The target was the PTS transporter subunit EIIB from Enterococcus.

Target sequence: MDYAKLASDIILAVGKDNLIAAAHCATRLRLVLKDNTKVNQKALDENPNVKGTFKIDGQYQVIIGAGDVNFVYDELIKKLAFQSFQQTT

Starting nanobody, numbered sequentially along the chain, as is the target: QVQLQESGGGLVQAGGSLRLSCKASGITVSDYDMTWYRQAPGKERELVALIWDRGPTVTVDSVKGRFTISRDNVQNTVYLEMNNLKPEDTAVYYCNAVSYRRERSYWGQGTQVTVSS

This is the structural model for those sequences.
């Protein structure tokens, strides 16, 4: 799995300016978005490294899997750290 | 029964301060991602500030440096400290709790904040 590419694909699908904050749990990225309706759901559904998605009240969750989620999260934070987006997760 | 009860809203002059409270019952706030949203008349509800279950906080650019979210685990309460208030901060403010593990979310009924010029 190319973690850097998957992180980039997720950022593109949700919209860089739409992404407010990110955290992860054992298997999922937990993304806080301005507007969940702006997500390119088809791009995530067709990504073989995305095991699923889940939406709940301002959070958009991307299921990656145990272990892999840690590396994807690190790449996602690294890419976002070069922007005025917060880095508190 | 889960309840989120907001309080501390009211009428304040521009440049003033308010502290909103969100007291929870039926859940433990430190197990949830806790968020303040606001909705002004004729506008979409928008996120203002978030505190992750593990403690890190996020504030949106429009209120950064003026609003601070915090949590008191003993009182089971989340706060929004609002300083240097502006008329554009006028809105109903809502407390929200999200648990990814339980796949559940809860909302308070809101508290009105009105900032006069």
């Amino acid at each position: 799995m190319d973690y850097a590419k998957l992180a980039s694909d997720i950022i593109l699908a949700v919209g860089k300016d739409n992404l407010i904050a990110a955290a992860h749990c054992a298997t999922r990225l937990r993304l806080v978005l301005k507007d969940n309706t702006k997500v390119n759901q088809k791009a995530l559904d067709e990504n073989p490294n995305v095991k699923g998605t889940f939406k709940i009240d301002g959070q958009y969750q991307v299921i990656i899997g145990a272990g892999d989620v840690n590396f994807v999260y690190d790449e996602l934070i690294k890419k976002l750290a070069f922007q005025s987006f917060q880095q508190t997760t | 029964q889960v309840q989120l009860q907001e309080s501390g809203g009211g009428l304040v002059q521009a440049g003033g301060s308010l502290r909103l409270s969100c007291k929870a019952s039926g859940i433990t706030v430190s197990d949830y991602d806790m968020t303040w949203y606001r909705q002004a008349p004729g506008k979409e509800r928008e996120l203002v500030a978030l505190i992750w279950d593990r403690g890190p906080t996020v504030t949106v650019d429009s209120v950064k440096g003026r609003f601070t979210i915090s949590r008191d685990n003993v009182q089971n309460t989340v706060y929004l400290e609002m300083n240097n208030l502006k008329p554009e901060d006028t809105a109903v403010y809502y407390c929200n709790a999200v648990s990814y593990r339980r796949e559940r979310s809860y909302w308070g009924q809101g508290t009105q904040v009105t900032v006069s010029s």

Every structure and outcome here came from a computational model, so the effects are plausible predictions that nobody has checked by experiment.

## Mutant 1

We begin with V58Y+Y100W, which was expected to hurt relative to the starting design, our first incumbent. In the binder's CDR2, V58 rested against target A21, and tyrosine reached I20 as well. In CDR3, tryptophan kept the contacts Y100 had with target C25 and R30. Neither position lost a partner, so the contacts did not explain the setback.

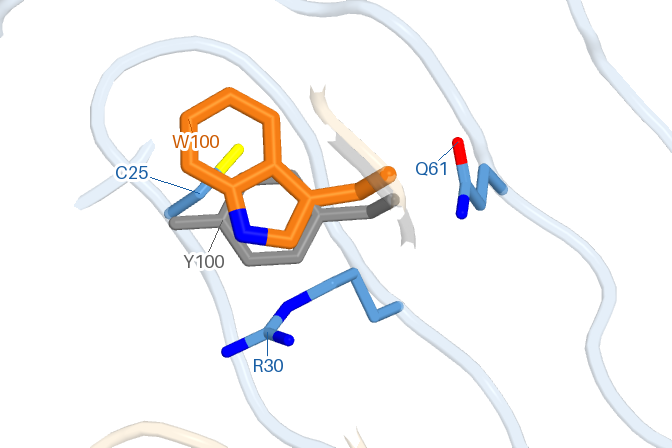
Y100W beside target C25, R30 and Q61, with the old side chain in gray, the new one in orange and target residues in blue. These views use one predicted model apiece and draw its polar contacts as dashes; the text goes by what most predictions agree on, which may be fewer bonds.

## Mutant 2

D33Y+V98L was also expected to hurt. The binder's D33, in CDR1, had formed a salt bridge with target R30 and a hydrogen bond to Q59. Tyrosine gave up both and lay against target A21, while CDR3 position 98 moved from target I56 to A23. The whole binder had settled differently, perhaps for want of its charged anchor, though the two replacements were not separated here.

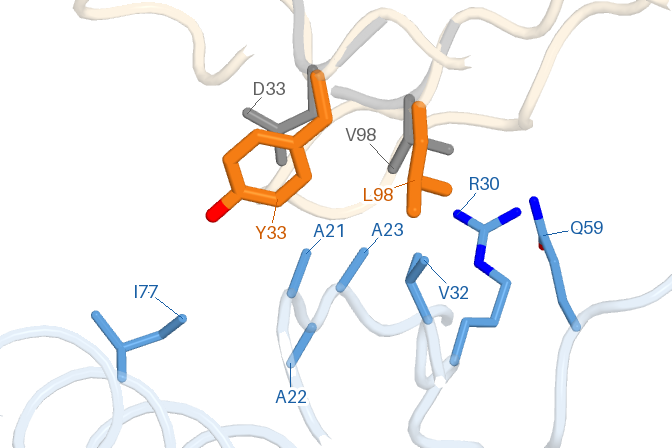
D33Y+V98L, with the old binder laid onto the new pose, near target A21, A23, R30 and Q59.

## Mutant 3

For T57P+V58S, in CDR2, the expectation was harm. The binder's T57 had no stable partner, and proline only brushed target Q86. Serine at 58 left target A21 for glancing contacts with S84 and Q86. Trading a hydrophobic contact for so little may have been the cost, although proline could also have constrained the backbone.

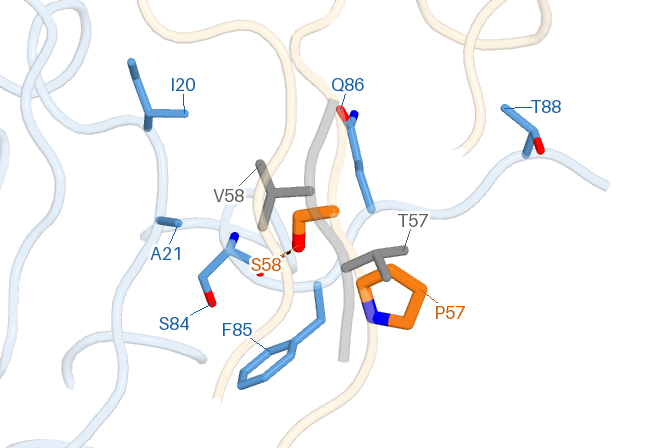
T57P+V58S among target I20, A21, S84 and Q86.

## Mutant 4

W52E, on its own, was expected to hurt badly. Look at what this CDR2 tryptophan had covered: target A21, A22, A23, R30 and V32, all on strands. With glutamate, the model could not place the binder reliably. Alanines and valine offer a flat, nonpolar bed that suits a broad ring, and a carboxylate was presumably no substitute, even with an arginine nearby.

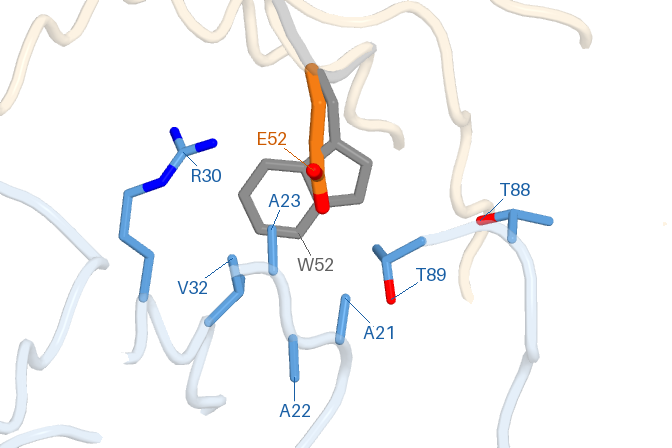
W52E laid onto the earlier design's pose, with target A21, A22, A23, R30 and V32.

## Mutant 5

D53N+E103P was expected to make little difference, and the incumbent stayed. Two salt bridges disappeared, from binder D53 in CDR2 to target R30 and from binder E103 in CDR3 to target R28. However, proline kept target F54 and added I56, and the backbone of binder Y100 and R101 now hydrogen-bonded to target R28. Binder S105 lost its hold on target I56 and D57. The gains may simply have balanced the losses.

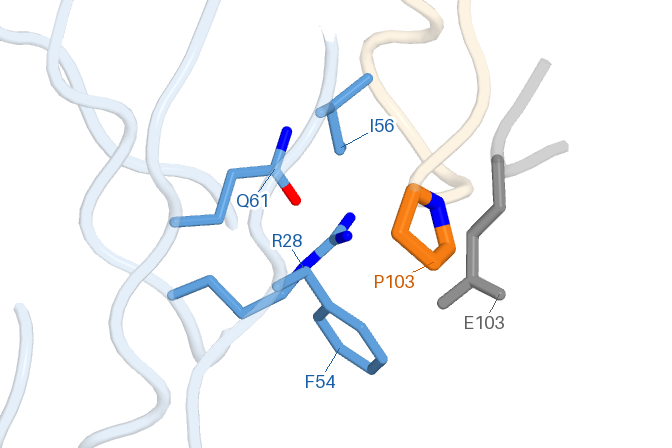
E103P beside target R28, F54, I56 and Q61.

## Mutant 6

Next came R104L+S105D in CDR3, a pair expected to hurt. The binder's S105 had touched target I56 and hydrogen-bonded to D57. Aspartate lost that bond and put one negative charge beside another, a likely source of repulsion. Position 104 only skimmed the target as either residue, and a new hydrogen bond from binder Y37 to the backbone of target G58 apparently did not compensate.

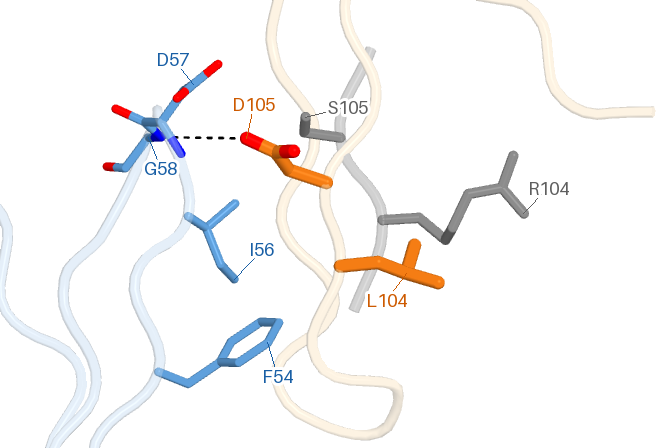
R104L+S105D near target F54, I56, D57 and G58.

## Mutant 7

Harm was again expected from T57N+Y100D. Binder position 57 had no lasting contact before or after. At 100, aspartate kept target C25 but lost R30, and binder S105 slipped off target I56. You might have anticipated a salt bridge to R30, but none appeared, suggesting that an aromatic ring suited this spot better than a short acid.

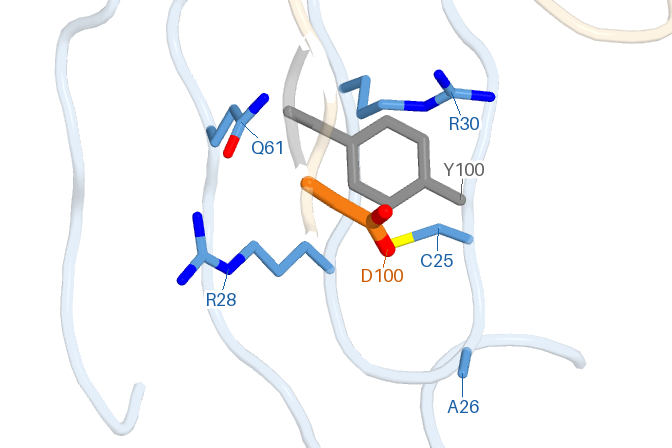
Y100D with target C25, R28 and R30.

## Mutant 8

W52F+S105N looked conservative, yet it was expected to hurt severely. No dependable binding arrangement emerged, leaving no new contacts to inspect. Phenylalanine may have been too small to cover the target's A21 to A23 stretch along with R30 and V32, as tryptophan had. Asparagine could also have disturbed the serine's bond to target D57.

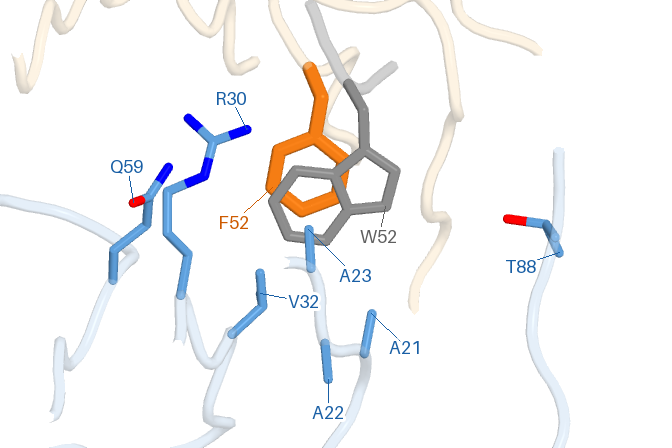
W52F near target A21, A22, A23, R30 and V32.

## Mutant 9

Y32S+P56S was expected to be roughly neutral and was not kept. Binder position 32, in CDR1, never engaged the target steadily, and position 56, in CDR2, only grazed the target's tail around T88. Binder S105 exchanged its contacts with target I56 and D57 for a hydrogen bond to the D57 backbone. Both replaced residues seemed peripheral.

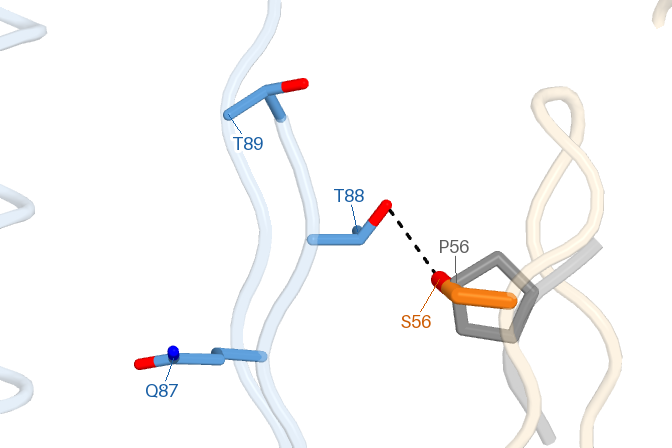
P56S beside target Q87, T88 and T89.

## Mutant 10

No real change was expected from P56S+R102K either, so the incumbent remained. Serine gave up the proline's faint contacts with target T88 and T89. At 102, in CDR3, neither arginine nor lysine found a regular partner. There was probably little at either position to lose.

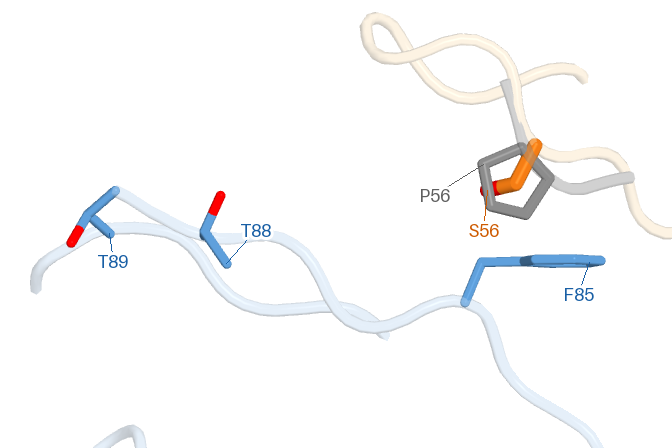
P56S with target F85, T88 and T89.

## Mutant 11

V58D+S105Y was expected to do serious harm. The model found no trustworthy placement for this binder. Aspartate put a charge where valine had met the nonpolar target A21, and tyrosine put a bulky ring where a small serine had fitted against target I56 and D57. Either could have been responsible.

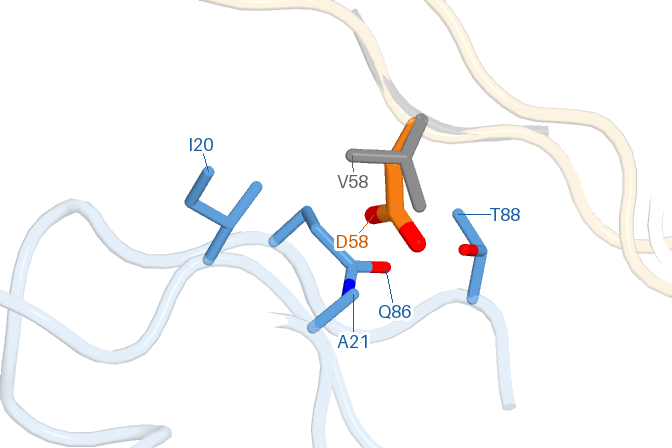
V58D laid onto the earlier design's pose, near target I20, A21 and Q86.

## Mutant 12

The CDR3 pair V98I+S105Q was expected to hurt. Both new side chains still met target I56, but glutamine lacked the serine's contact and hydrogen bond with target D57. The binder's framework residue W107 lost the same interactions with D57. Loosening the grip on that target loop was a plausible cause.

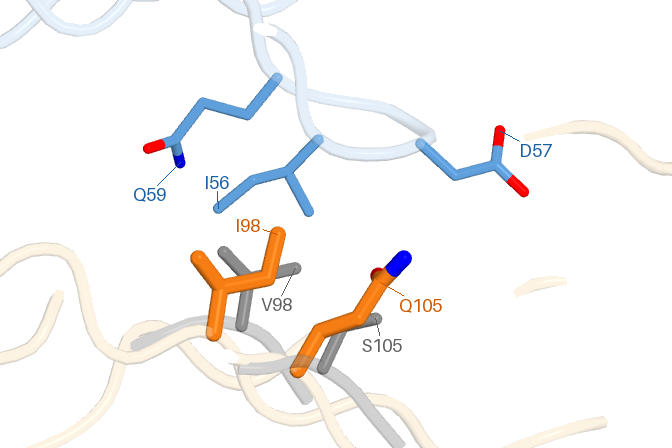
V98I+S105Q against target I56, D57 and Q59.

## Mutant 13

With W52Q, the expected harm was large. Once more the binder could not be positioned with any certainty. Glutamine is uncharged, so glutamate's earlier failure was probably about more than charge. All three replacements at 52 were consistent with a need for tryptophan's large ring over the target's alanines.

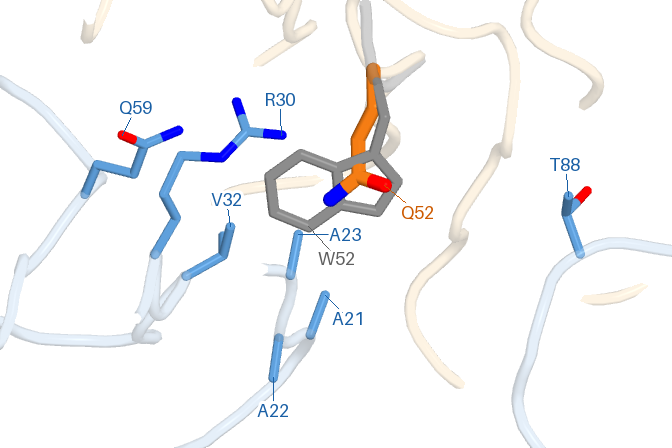
W52Q near target A21, A22, A23, R30 and V32.

## Mutant 14

V98L alone was expected to help, and it became the incumbent. Leucine preserved the valine's contact with target I56 and extended to Q59. It is longer and branches farther from the backbone, which may have let it fill this space better. Recall that it had also been in mutant 2; this result pointed to D33Y as the likely trouble there.

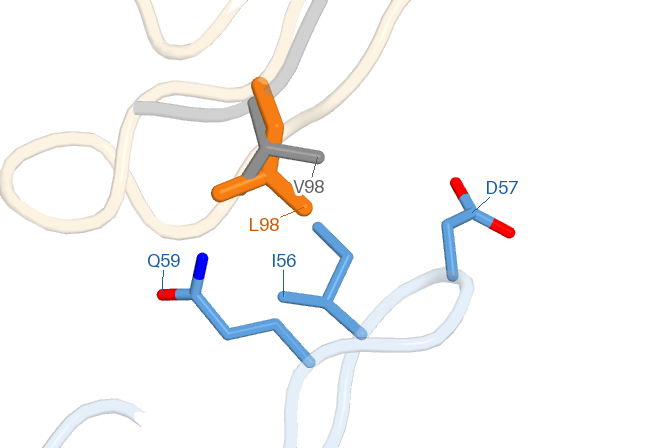
V98L against target I56, D57 and Q59.

## Mutant 15

Added to that incumbent, R54A+E103M was expected to help, and both replacements were carried forward. Methionine surrendered the salt bridge to target R28 but lay across F54, I56 and Q61, a largely nonpolar surface suited to a flexible hydrophobic chain. In CDR2, binder R54 had lacked a steady partner, whereas alanine met target F85, as did binder W52 and P56. Either change, or both, could have supplied the gain.

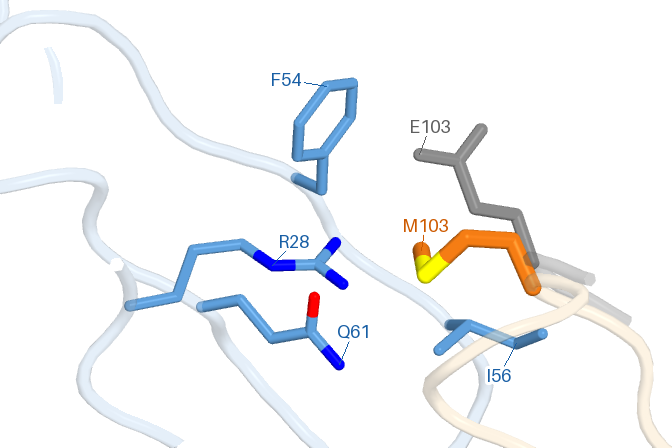
E103M among target R28, F54, I56 and Q61.

## Mutant 16

A further benefit was expected from N96L+Y100W, which became the new incumbent. At the base of CDR3, N96 had just brushed target D57, and leucine made fuller contact. Tryptophan retained target C25 and R30. Binder L98 gained target G58, although S105 lost its hydrogen bond to D57. A closer fit around that loop may have helped. Y100W had also been in the weaker mutant 1, so its own contribution remained unclear.

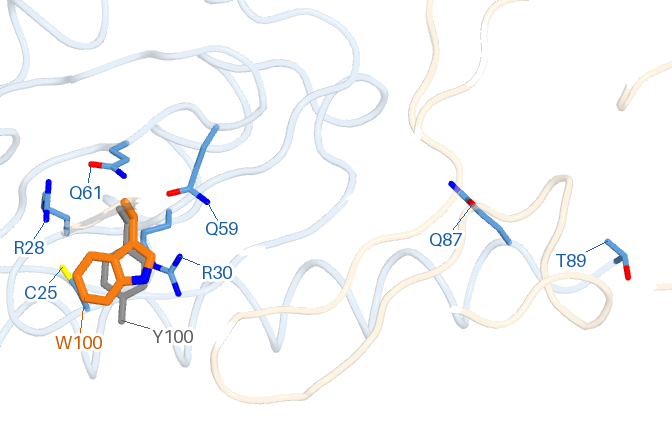
Y100W beside target C25, R28, R30 and Q61.

## Mutant 17

L96N+M103E restored two starting residues and was expected to hurt greatly. Glutamate regained the salt bridge to target R28 but left I56 and Q61, while asparagine hardly reached target D57. Binder Y37 and S105 gained hydrogen bonds to target D57, but W107 lost its own; binder L47 also left target I20, and L98 left G58. The restored polar interactions seemed a poor exchange for nonpolar coverage, though the two reversions were not tested separately.

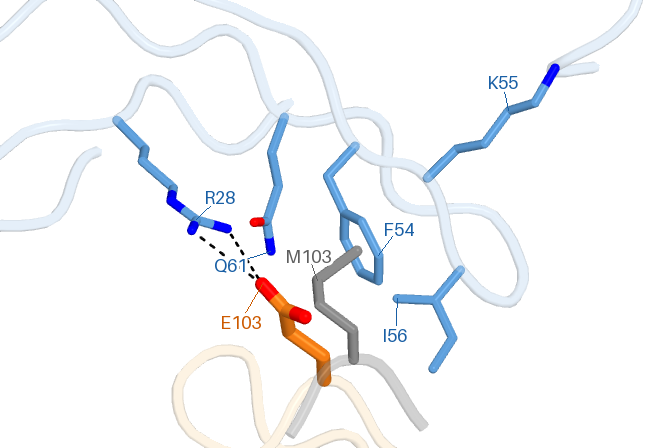
M103E with target R28, F54, I56 and Q61.

## Mutant 18

L98I+S105M was expected to hurt substantially. Isoleucine kept target G58 and Q59 but lost I56, while methionine pressed against target D57, which serine by now only grazed. Isoleucine's branching near the backbone may have fitted poorly, or position 105 may have lacked room. Both isoleucine mutants had also enlarged 105, so the blame could not be assigned.

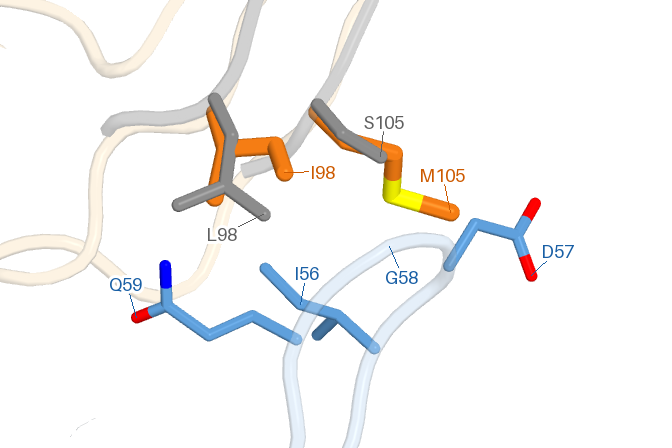
L98I+S105M against target I56, D57, G58 and Q59.

## What the target wanted

The best design overall was mutant 16, carrying R54A+N96L+V98L+Y100W+E103M. It was expected to be far better than the start, and its interface was modelled with confidence.

Final sequence: QVQLQESGGGLVQAGGSLRLSCKASGITVSDYDMTWYRQAPGKERELVALIWDAGPTVTVDSVKGRFTISRDNVQNTVYLEMNNLKPEDTAVYYCLALSWRRMRSYWGQGTQVTVSS

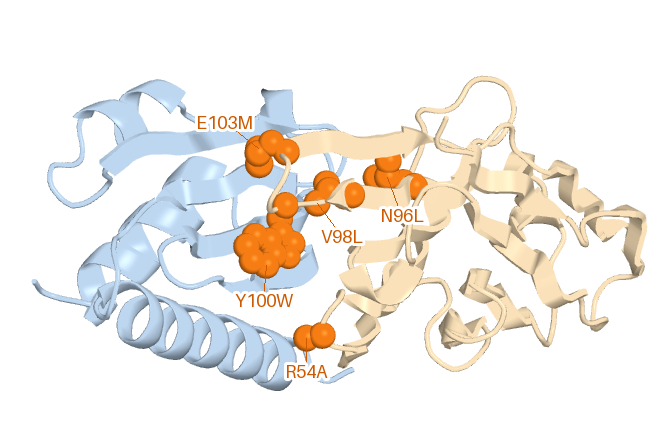
The whole final complex, with the target in pale blue, the binder in pale orange and side chains that differ from the start as orange spheres.

So what did the predictions favor? Most clearly, they favored tryptophan at binder position 52, spread over target A21 to A23, R30 and V32. Around it, the binder's hydrophobic L47, L50 and V58 met target I20, V32 and A21, respectively. Binder D33 and D53 both paired with target R30. The acid at 33 seemed worth keeping, while the one at 53 was lost in a mutant without net cost.

In CDR3, the predictions favored mostly nonpolar side chains: leucine at 98 against target I56, G58 and Q59, an aromatic ring at 100 against C25 and R30, methionine at 103 across F54, I56 and Q61, and leucine at 96 beside D57, which binder W107 also held. Of these gains, only L98 was shown in isolation. The salt bridge to target R28 appeared dispensable.

The predictions argued against smaller or polar residues at binder position 52 and, less cleanly because other replacements came with them, against losing valine at 58, placing an acid at 100, or putting anything larger or negatively charged in place of S105. One possible liability remained untested: the binder's framework E44 sat close to the like-charged target D35.